A leucine on a loop, just ahead of a short strand, is the landmark of this site on the JAB domain-containing protein from Myxococcaceae. The binder is a nanobody, with three variable loops (CDR1 to CDR3) on a framework. Every structure and outcome here is a prediction, untested by experiment.

Target sequence: MACPLPSASAPALYVSDGYRVRLAPGVLAKALRLARVRAPLETGGLLLGAVVDGEAHVLAITGPGRRAVRGRVGFAADRVRDNRLLGRVSPCLRYLGDWHTHPGGPARLSRTDEASVRETLNAERPEVLHLLLSGPSAMQGHVVASVFTAVCGEAAIRRMEVVL

Starting nanobody: QLQLVETGGGLVKPGGSLRLSCVVSGFTSYGALSAWVRQAPGKELEWVSYIFPEVDLTYYEDSVKGRFTISTDNAKNTLYLQMSSLKPEDTAVYYCARQADIFDDKFYWGQGTQVTVSS

In silico complex, binder last:
Amino acid sequence: MACPLPSASAPALYVSDGYRVRLAPGVLAKALRLARVRAPLETGGLLLGAVVDGEAHVLAITGPGRRAVRGRVGFAADRVRDNRLLGRVSPCLRYLGDWHTHPGGPARLSRTDEASVRETLNAERPEVLHLLLSGPSAMQGHVVASVFTAVCGEAAIRRMEVVL
Amino acid sequence: QLQLVETGGGLVKPGGSLRLSCVVSGFTSYGALSAWVRQAPGKELEWVSYIFPEVDLTYYEDSVKGRFTISTDNAKNTLYLQMSSLKPEDTAVYYCARQADIFDDKFYWGQGTQVTVSS
């Protein structure tokens, strides 16, 4: 049973080589608001959502506090409360990747950024997304949203193309 | 130990109301998605509603929109489903579920509570 998506106006679509990512309408607006509050300092957080019908749907983002908990040891779940329903229900909302900002910086990932993105890849998470907002130091006016994908076993992190 | 316990089910006439509660114990305070899922007699599981308040995310299945309201009380570690204008089609076992961690794909499930809407 796939996770149902919230109703939304037309989301932004990003593609690379047949792989498709949709950003829900509020995602970019919230990221920009958070970027403006922190400008000229960088900020960021997590991308949360679901994969449905081969498309990644980014439904929400967090601010920077959530990045600190990403590496925490999981739940102290020591009982199998796993009932037979778990195998029939897909995860509804999960970590898809990260986002951050370049106030006064370029619309590309630095070497440090690329290393950070690659650190999130593993056998259970062979592909991750990254959303970068770049623009003037105050993050007002012309701000560019760039979406990247990184895949285990591929050297290059790929910029995705916006589809109108 | 992680546990989810549903209460508030029962028999109700069409047009009536019920409030389901799910008390969650053993979880950390980290925000994660919480949900109600139901199974009607002879049917597959279906999503009713989910919520993740930290990111202002809420979903309702089309057949329950405007009639059901999902909410949480973090101080009481409780998930609620307020059901109004109940119909015979809402008859099902209702399960609460909680995602363990946004980095982990596991859901933890309660035992379910029976809701019967019958004239």
């Amino acid at each position: 049973m796939a996770c149902p998506l919230p109703s939304a106006s037309a989301p932004a679509l990003y593609v690379s080589d047949g792989y498709r990512v949709r950003l829900a309408p509020g995602v970019l607006a919230k990221a920009l608001r958070l970027a403006r509050v922190r400008a000229p300092l960088e900020t960021g957080g997590l991308l949360l959502g679901a994969v449905v019908d081969g498309e990644a749907h980014v439904l929400a983002i967090t601010g920077p506090g959530r990045r600190a908990v990403r590496g925490r040891v999981g739940f102290a779940a020591d009982r199998v409360r796993d009932n037979r329903l778990l195998g029939r229900v897909s995860p509804c909302l999960r970590y898809l990747g990260d986002w951050h900002t370049h106030p006064g910086g370029p619309a590309r990932l630095s070497r440090t950024d690329e290393a950070s993105v690659r650190e999130t890849l593993n056998a259970e998470r062979p592909e991750v997304l990254h959303l970068l907002l770049s623009g003037p130091s105050a993050m007002q006016g012309h701000v560019v949203a760039s979406v990247f994908t990184a895949v285990c076993g591929e050297a290059a992190i790929r910029r995705m193309e916006v589809v109108l | 130990q992680l546990q989810l316990v549903e209460t508030g089910g029962g028999l109700v006439k069409p047009g009536g109301s019920l409030r389901l509660s799910c008390v969650v114990s053993g979880f950390t305070s980290y925000g994660a998605l919480s949900a109600w899922v139901r199974q009607a007699p002879g049917k597959e599981l279906e999503w009713v509603s989910y919520i993740f308040p930290e990111v202002d995310l809420t979903y309702y299945e089309d057949s329950v929109k405007g009639r059901f309201t999902i909410s949480t009380d973090n101080a009481k570690n409780t998930l609620y489903l307020q059901m109004s204008s109940l119909k015979p089609e809402d008859t099902a076992v209702y399960y609460c579920a909680r995602q363990a961690d946004i980095f982990d794909d596991k859901f933890y499930w309660g035992q379910g509570t029976q809701v019967t809407v019958s004239s």

Numbering runs sequentially along each chain, without an antibody scheme. Every substitution is in the binder, and each candidate is compared with the template, the best design so far.

## Candidate 1

Problem: What does G31W do in CDR1?

Solution: Computed binding holds level, and the template stays. Glycine's backbone hydrogen-bonds to target R66, whereas tryptophan lies against T62 and R66. Binder Y30, L33 and E54 each lose packing, which may cancel any gain.

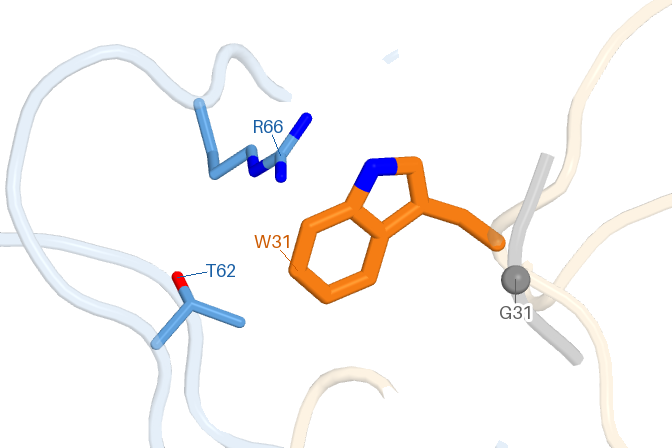
G31W, with the old residue in gray, the new in orange, and target T62 and R66 in blue. Only one of the repeated predictions is pictured each time, with dashes for its possible hydrogen bonds; the text follows the consensus of the predictions, so the two can differ.

## Candidate 2

Problem: How does Y108A fare in CDR3?

Solution: The modelled interface deteriorates. Tyrosine only grazes target F75 and A77, yet the alanine variant cannot be placed reliably. Such light contacts do not explain the loss.

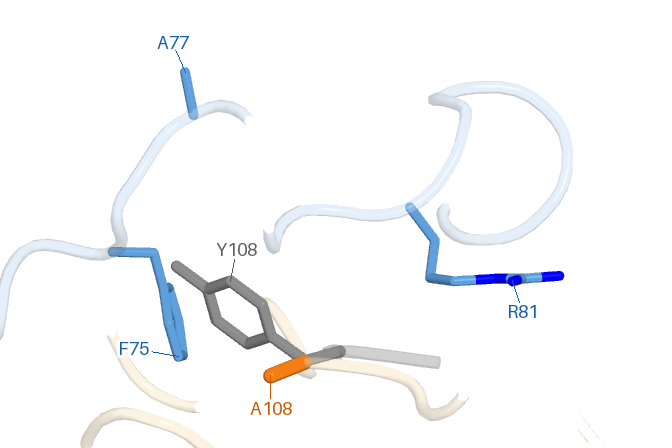
Y108A beside target F75, A77 and R81.

## Candidate 3

Problem: What follows from Y30D+D101L+F103Y, across CDR1 and CDR3?

Solution: Computed binding goes down. In the template, Y30 meets target V69, D101 brushes target G74, and F103 nestles among target L46, R70 and Y95. The variant has no dependable placement, and no single substitution can be blamed.

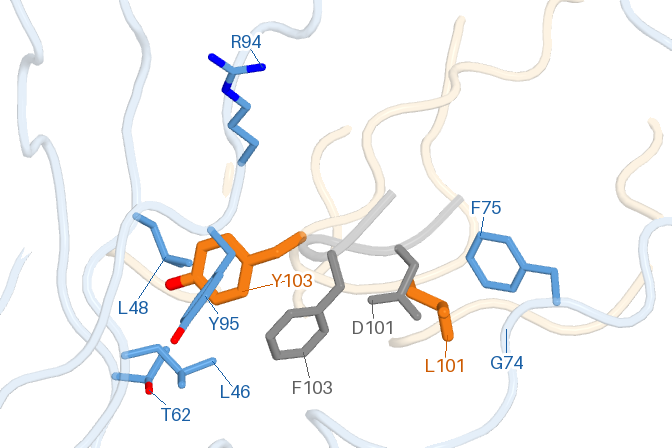
F103Y and D101L laid onto the template's pose, near target L46, G74 and Y95.

## Candidate 4

Problem: What is the effect of Y59K in CDR2?

Solution: This candidate is less likely to bind, by the model. Tyrosine rests against target P4 and L5, and with lysine no convincing complex forms. A charge probably suits this nonpolar stretch poorly.

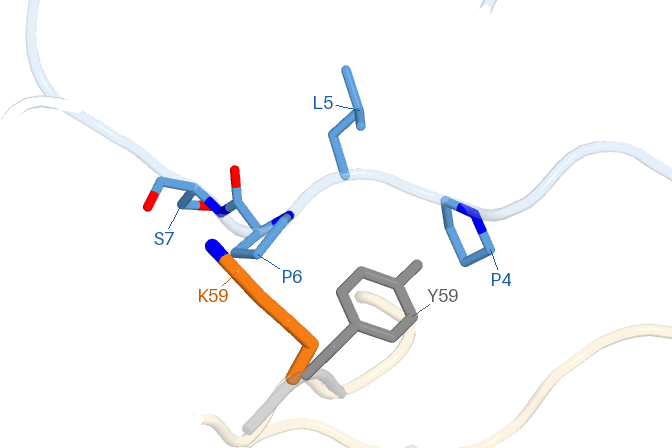
Y59K laid onto the template's pose, by target P4, L5 and P6.

## Candidate 5

Problem: How does the design respond to F103Q in CDR3?

Solution: The modelled interaction gets weaker, and the binder's position becomes uncertain. Phenylalanine offers a broad, flat face to target L46, R70 and Y95, which a flexible, polar glutamine presumably cannot replace.

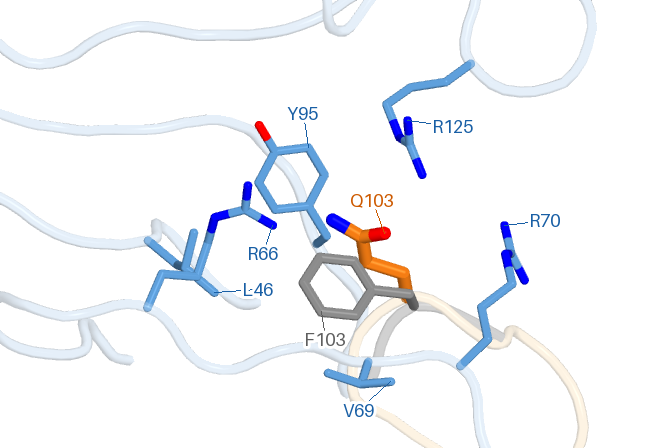
F103Q among target L46, R70 and Y95.

## Candidate 6

Problem: What does Y30I change in CDR1?

Solution: Computed binding is about the same, so the template stands. Tyrosine's contact with target V69 gives way to a faint touch on target R66. The ring seems dispensable in this setting.

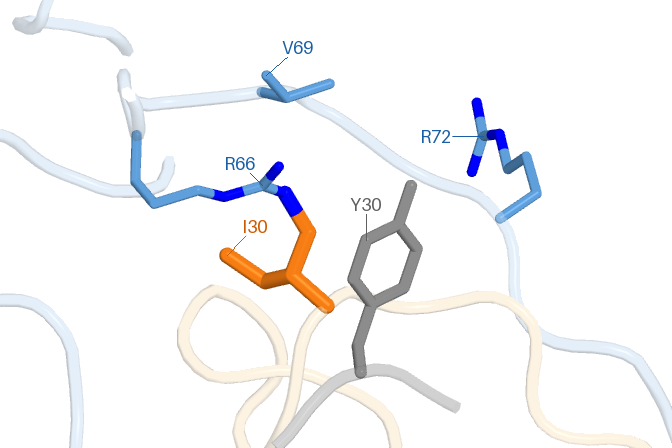
Y30I near target R66, V69 and R72.

## Candidate 7

Problem: What happens with I102Q in CDR3?

Solution: The modelled interface deteriorates, leaving no trustworthy pose. Isoleucine sits against target L48 while its backbone hydrogen-bonds to that of target Y95. Glutamine has the same backbone, so the hydrophobic side chain probably helps hold this pairing in place.

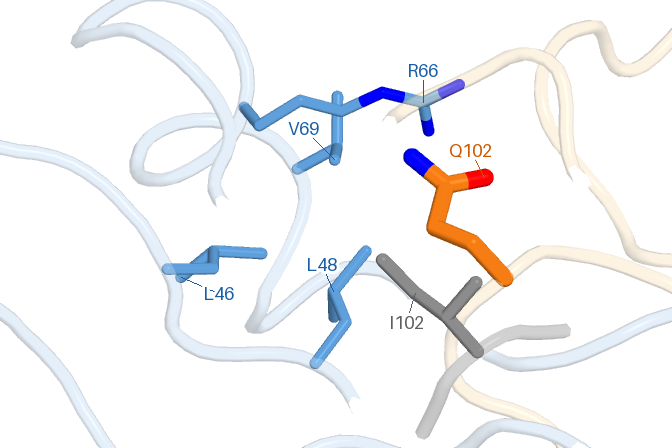
I102Q laid onto the template's pose, near target L46 and L48.

## Candidate 8

Problem: How does V55I fare in CDR2?

Solution: Computed binding goes down. Valine touches target A60, and the isoleucine variant finds no settled position. Both are hydrophobic, so the extra carbon may simply lack room.

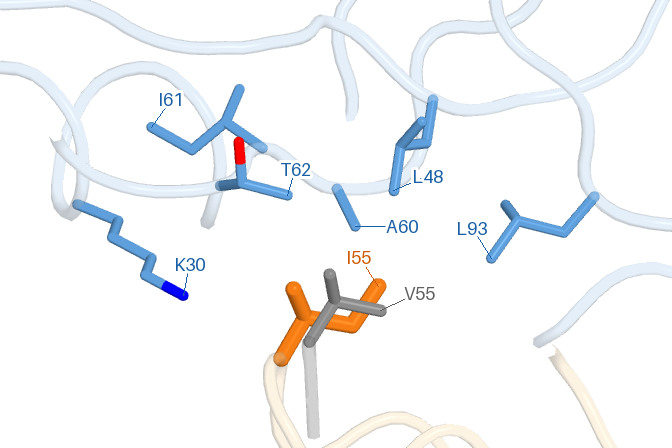
V55I beside target A60, I61 and T62.

## Candidate 9

Problem: What comes of Y50S+E54S+A100D, in CDR2 and CDR3?

Solution: The modelled interaction gets weaker, with no reliable arrangement of the partners. Binder Y50 covers target C3, P4 and C92 and hydrogen-bonds to the P4 backbone, while binder E54 forms a salt bridge with target R66. Serines are unlikely to reproduce either role. Binder A100 has no steady partner, but the effect of its new charge cannot be separated out.

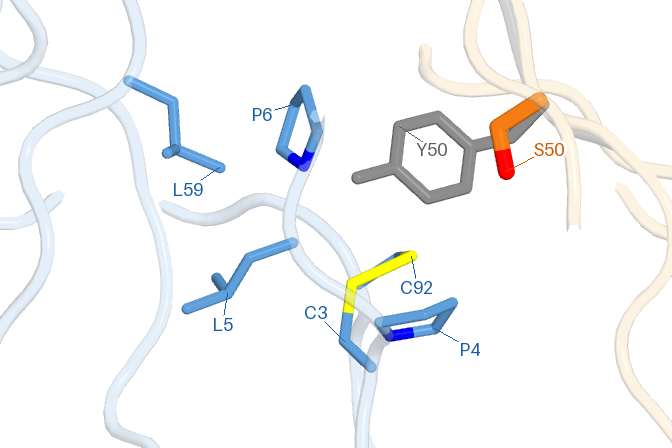
Y50S laid onto the template's pose, by target C3, P4 and C92.

## Candidate 10

Problem: What is the effect of G31L in CDR1?

Solution: Computed binding goes up, and this becomes the template. The backbone hydrogen bond to target R66 gives way to light contact with target L46 and T62. Elsewhere, binder I102, F103 and Y108 gain packing against target R94, A68 and V73, respectively, while some contact with target M1 and C3 goes. The benefit may lie in how CDR3 settles.

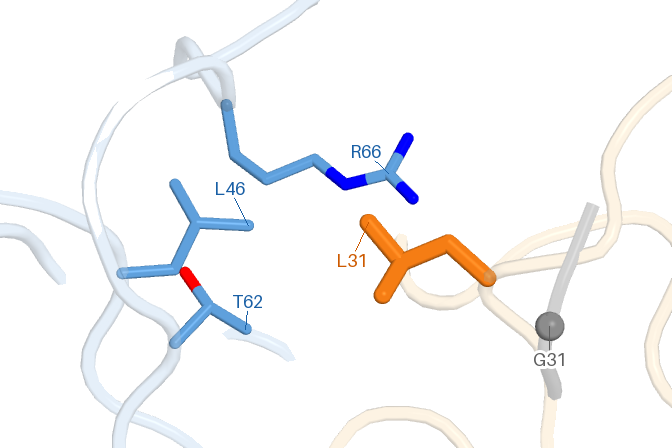
G31L near target L46, T62 and R66.

## Candidate 11

Problem: What does Y59L do in CDR2?

Solution: The candidate is about as likely to bind, by the model, and is not carried forward. The binder shifts, with leucine keeping target P4 and exchanging target L5 for L93. Taken with lysine's result, this suggests that nonpolar surface matters more here than a ring.

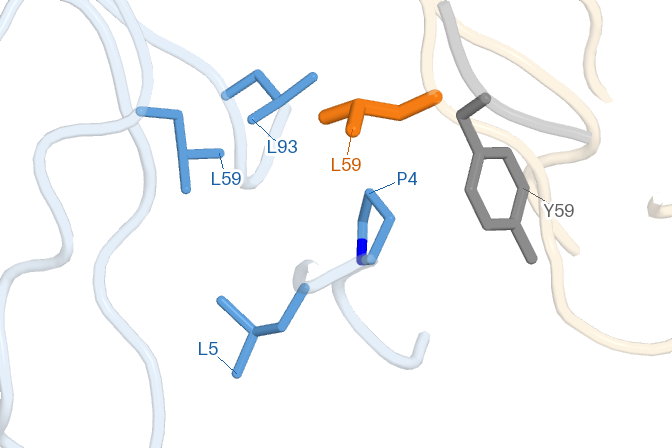
Y59L beside target P4, L5 and L93.

## Candidate 12

Problem: What follows from L33S+T58I+Y108H, one in each CDR?

Solution: The modelled interface improves greatly, and all three enter the template. Position 33 trades packing against target L93 for a light touch on P91. Position 58 has no steady contact before or after, and position 108 moves from target V73 and A76 to F75. Binder Q1 gains a hydrogen bond to the target F75 backbone, while binder F27 and Y30 reach target G71 and R66. A better fit along this target loop may help, but no substitution can claim the credit alone.

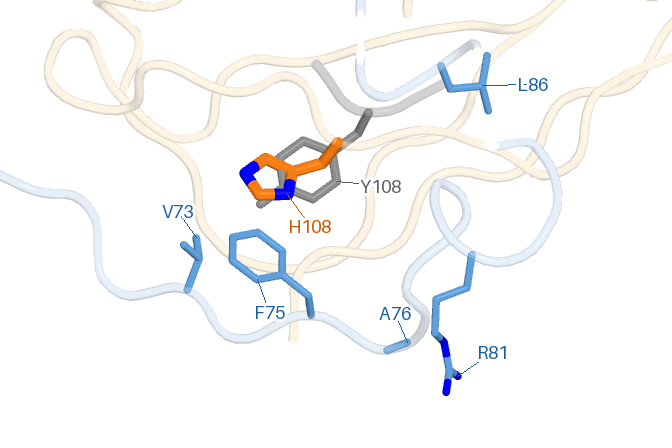
Y108H by target V73, F75 and A76.

## Candidate 13

Problem: How does Y30D+F103E+F107H fare, across CDR1 and CDR3?

Solution: Computed binding goes down sharply. Binder D30 and E103 form salt bridges with target R66 and R125, respectively, and binder H107 hydrogen-bonds to the target V89 backbone. However, position 103 gives up target A68, V69, R70 and Y95, and packing at 107 shrinks to target P91. The new polar contacts apparently cannot repay the lost aromatic packing, though each substitution's share is unknown.

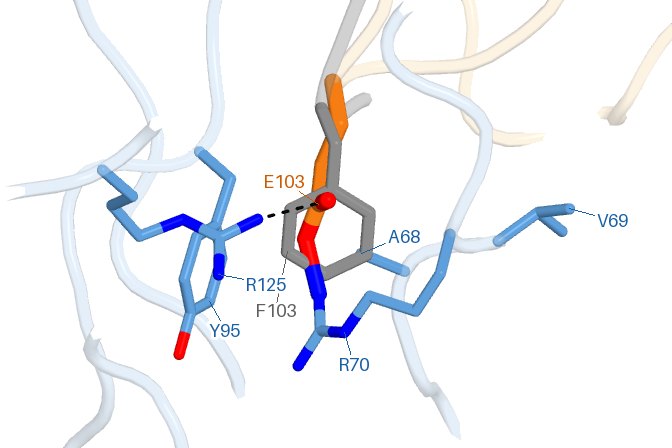
F103E among target A68, R70, Y95 and R125.

## Candidate 14

Problem: What happens with Y30S in CDR1?

Solution: The modelled interaction gets weaker. In this template, tyrosine lies against target R66 and hydrogen-bonds to it, whereas the short serine finds no steady partner. Binder F27 also loses target G71, so CDR1 may be holding on more loosely.

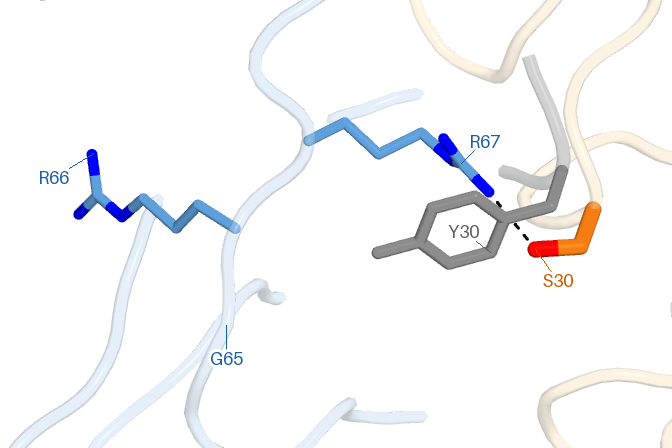
Y30S near target G65, R66 and R67.

## Candidate 15

Problem: How does the design respond to S33T in CDR1?

Solution: It is far less likely to bind, by the model. Serine skims target P91 and threonine skims target L93, which hardly explains so large a drop. The added methyl may nudge the whole binder, since its Q1, F27 and V37 lose contacts with target F75, G71 and M1.

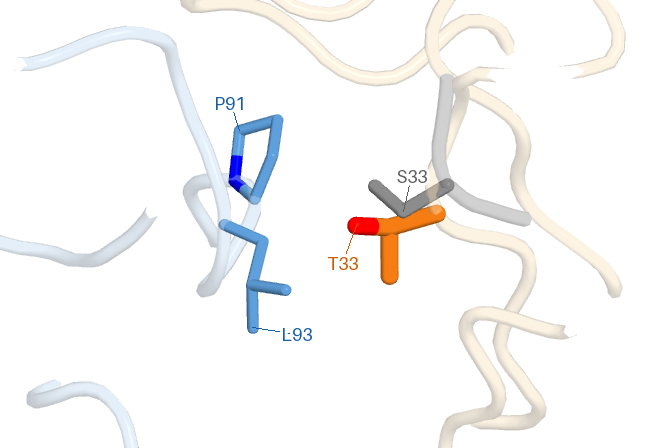
S33T beside target P91 and L93.

## Candidate 16

Problem: What does F52L change in CDR2?

Solution: The modelled interaction gets stronger, making this the template. Phenylalanine touches target L48 and L93, and leucine keeps only L93. Binder S33 and Y50 now join it there, and Y50 regains its hydrogen bond to the target P4 backbone while losing one to C92. The smaller side chain plausibly lets its neighbours close around target L93.

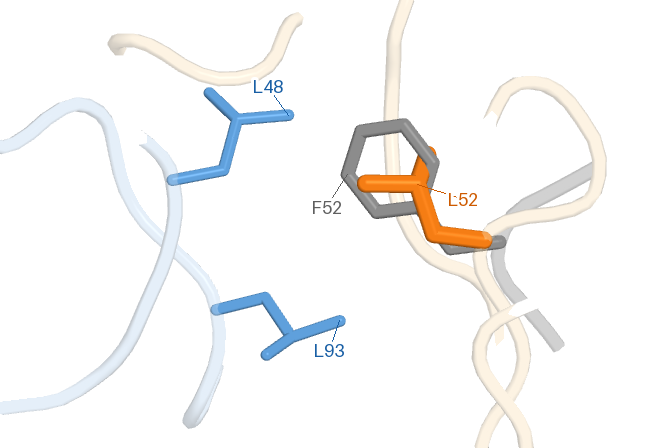
F52L by target L48 and L93.

## Candidate 17

Problem: What comes of D101Y in CDR3?

Solution: The modelled interface deteriorates severely. Aspartate hydrogen-bonds to the backbone of target G71, and the tyrosine variant cannot be positioned with confidence. A bulky ring probably fits badly where a short hydrogen-bond acceptor meets the loop.

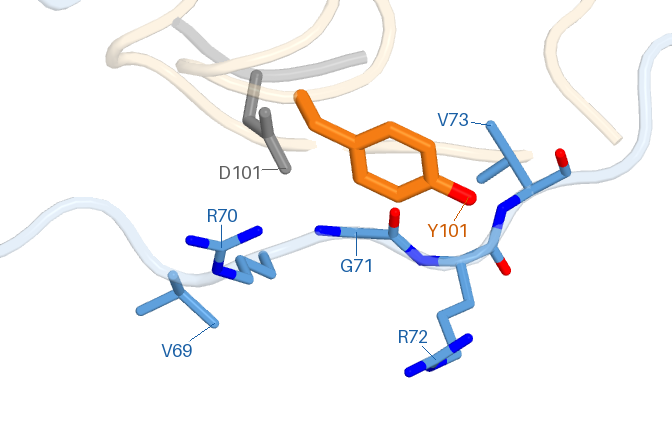
D101Y laid onto the template's pose, near target R70, G71 and R72.

## Candidate 18

Problem: What does Y30S do now that the template carries L52?

Solution: Computed binding is essentially unchanged, and the template stays. Serine again lacks a steady partner, but the tyrosine it replaces now rests on target R70, with no hydrogen bond to R66 to lose. Binder E54 also gains packing against target R66. Either may explain why the same substitution costs less here.

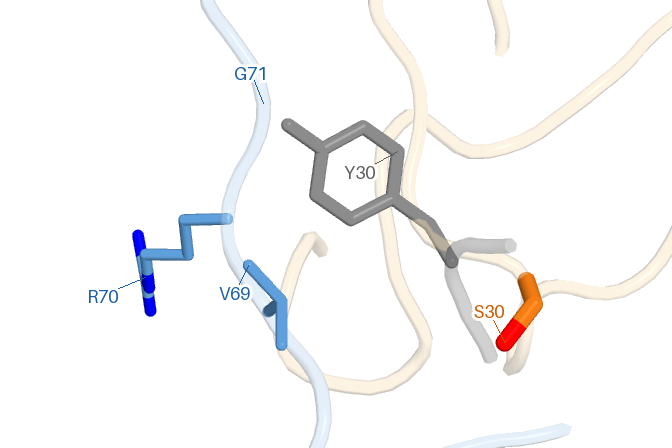
Y30S near target V69, R70 and G71.

## What the predictions favor

The best design overall is candidate 16, G31L+L33S+F52L+T58I+Y108H. Its computed binding is far above that of the start, and its interface is predicted with confidence.

Final sequence: QLQLVETGGGLVKPGGSLRLSCVVSGFTSYLASSAWVRQAPGKELEWVSYILPEVDLIYYEDSVKGRFTISTDNAKNTLYLQMSSLKPEDTAVYYCARQADIFDDKFHWGQGTQVTVSS

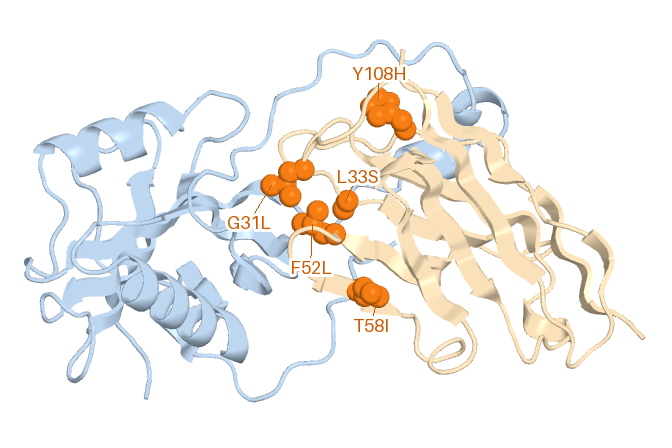
The whole final complex, with the target pale blue, the binder pale orange and side chains that differ from the start as orange spheres.

The predictions favor a largely nonpolar cover over target L93, formed by binder Y50, L52, L57 and I102, with a small S33 alongside. In CDR3 they favor a hydrophobic I102 pairing its backbone with target Y95, phenylalanine at 103, a short aspartate at 101 for target G71, and a ring at 108. Binder W47, F107 and W109 cover the region around target V89, though none is varied alone.

Near target P4, the model keeps tyrosine at binder position 50 and accepts tyrosine or leucine at 59. It prefers leucine at 31 and 52, while the value of tyrosine at 30 depends on the template. It disfavors lysine at 59, glutamine at 102 or 103, alanine at 108, and added bulk at 33, 55 or 101.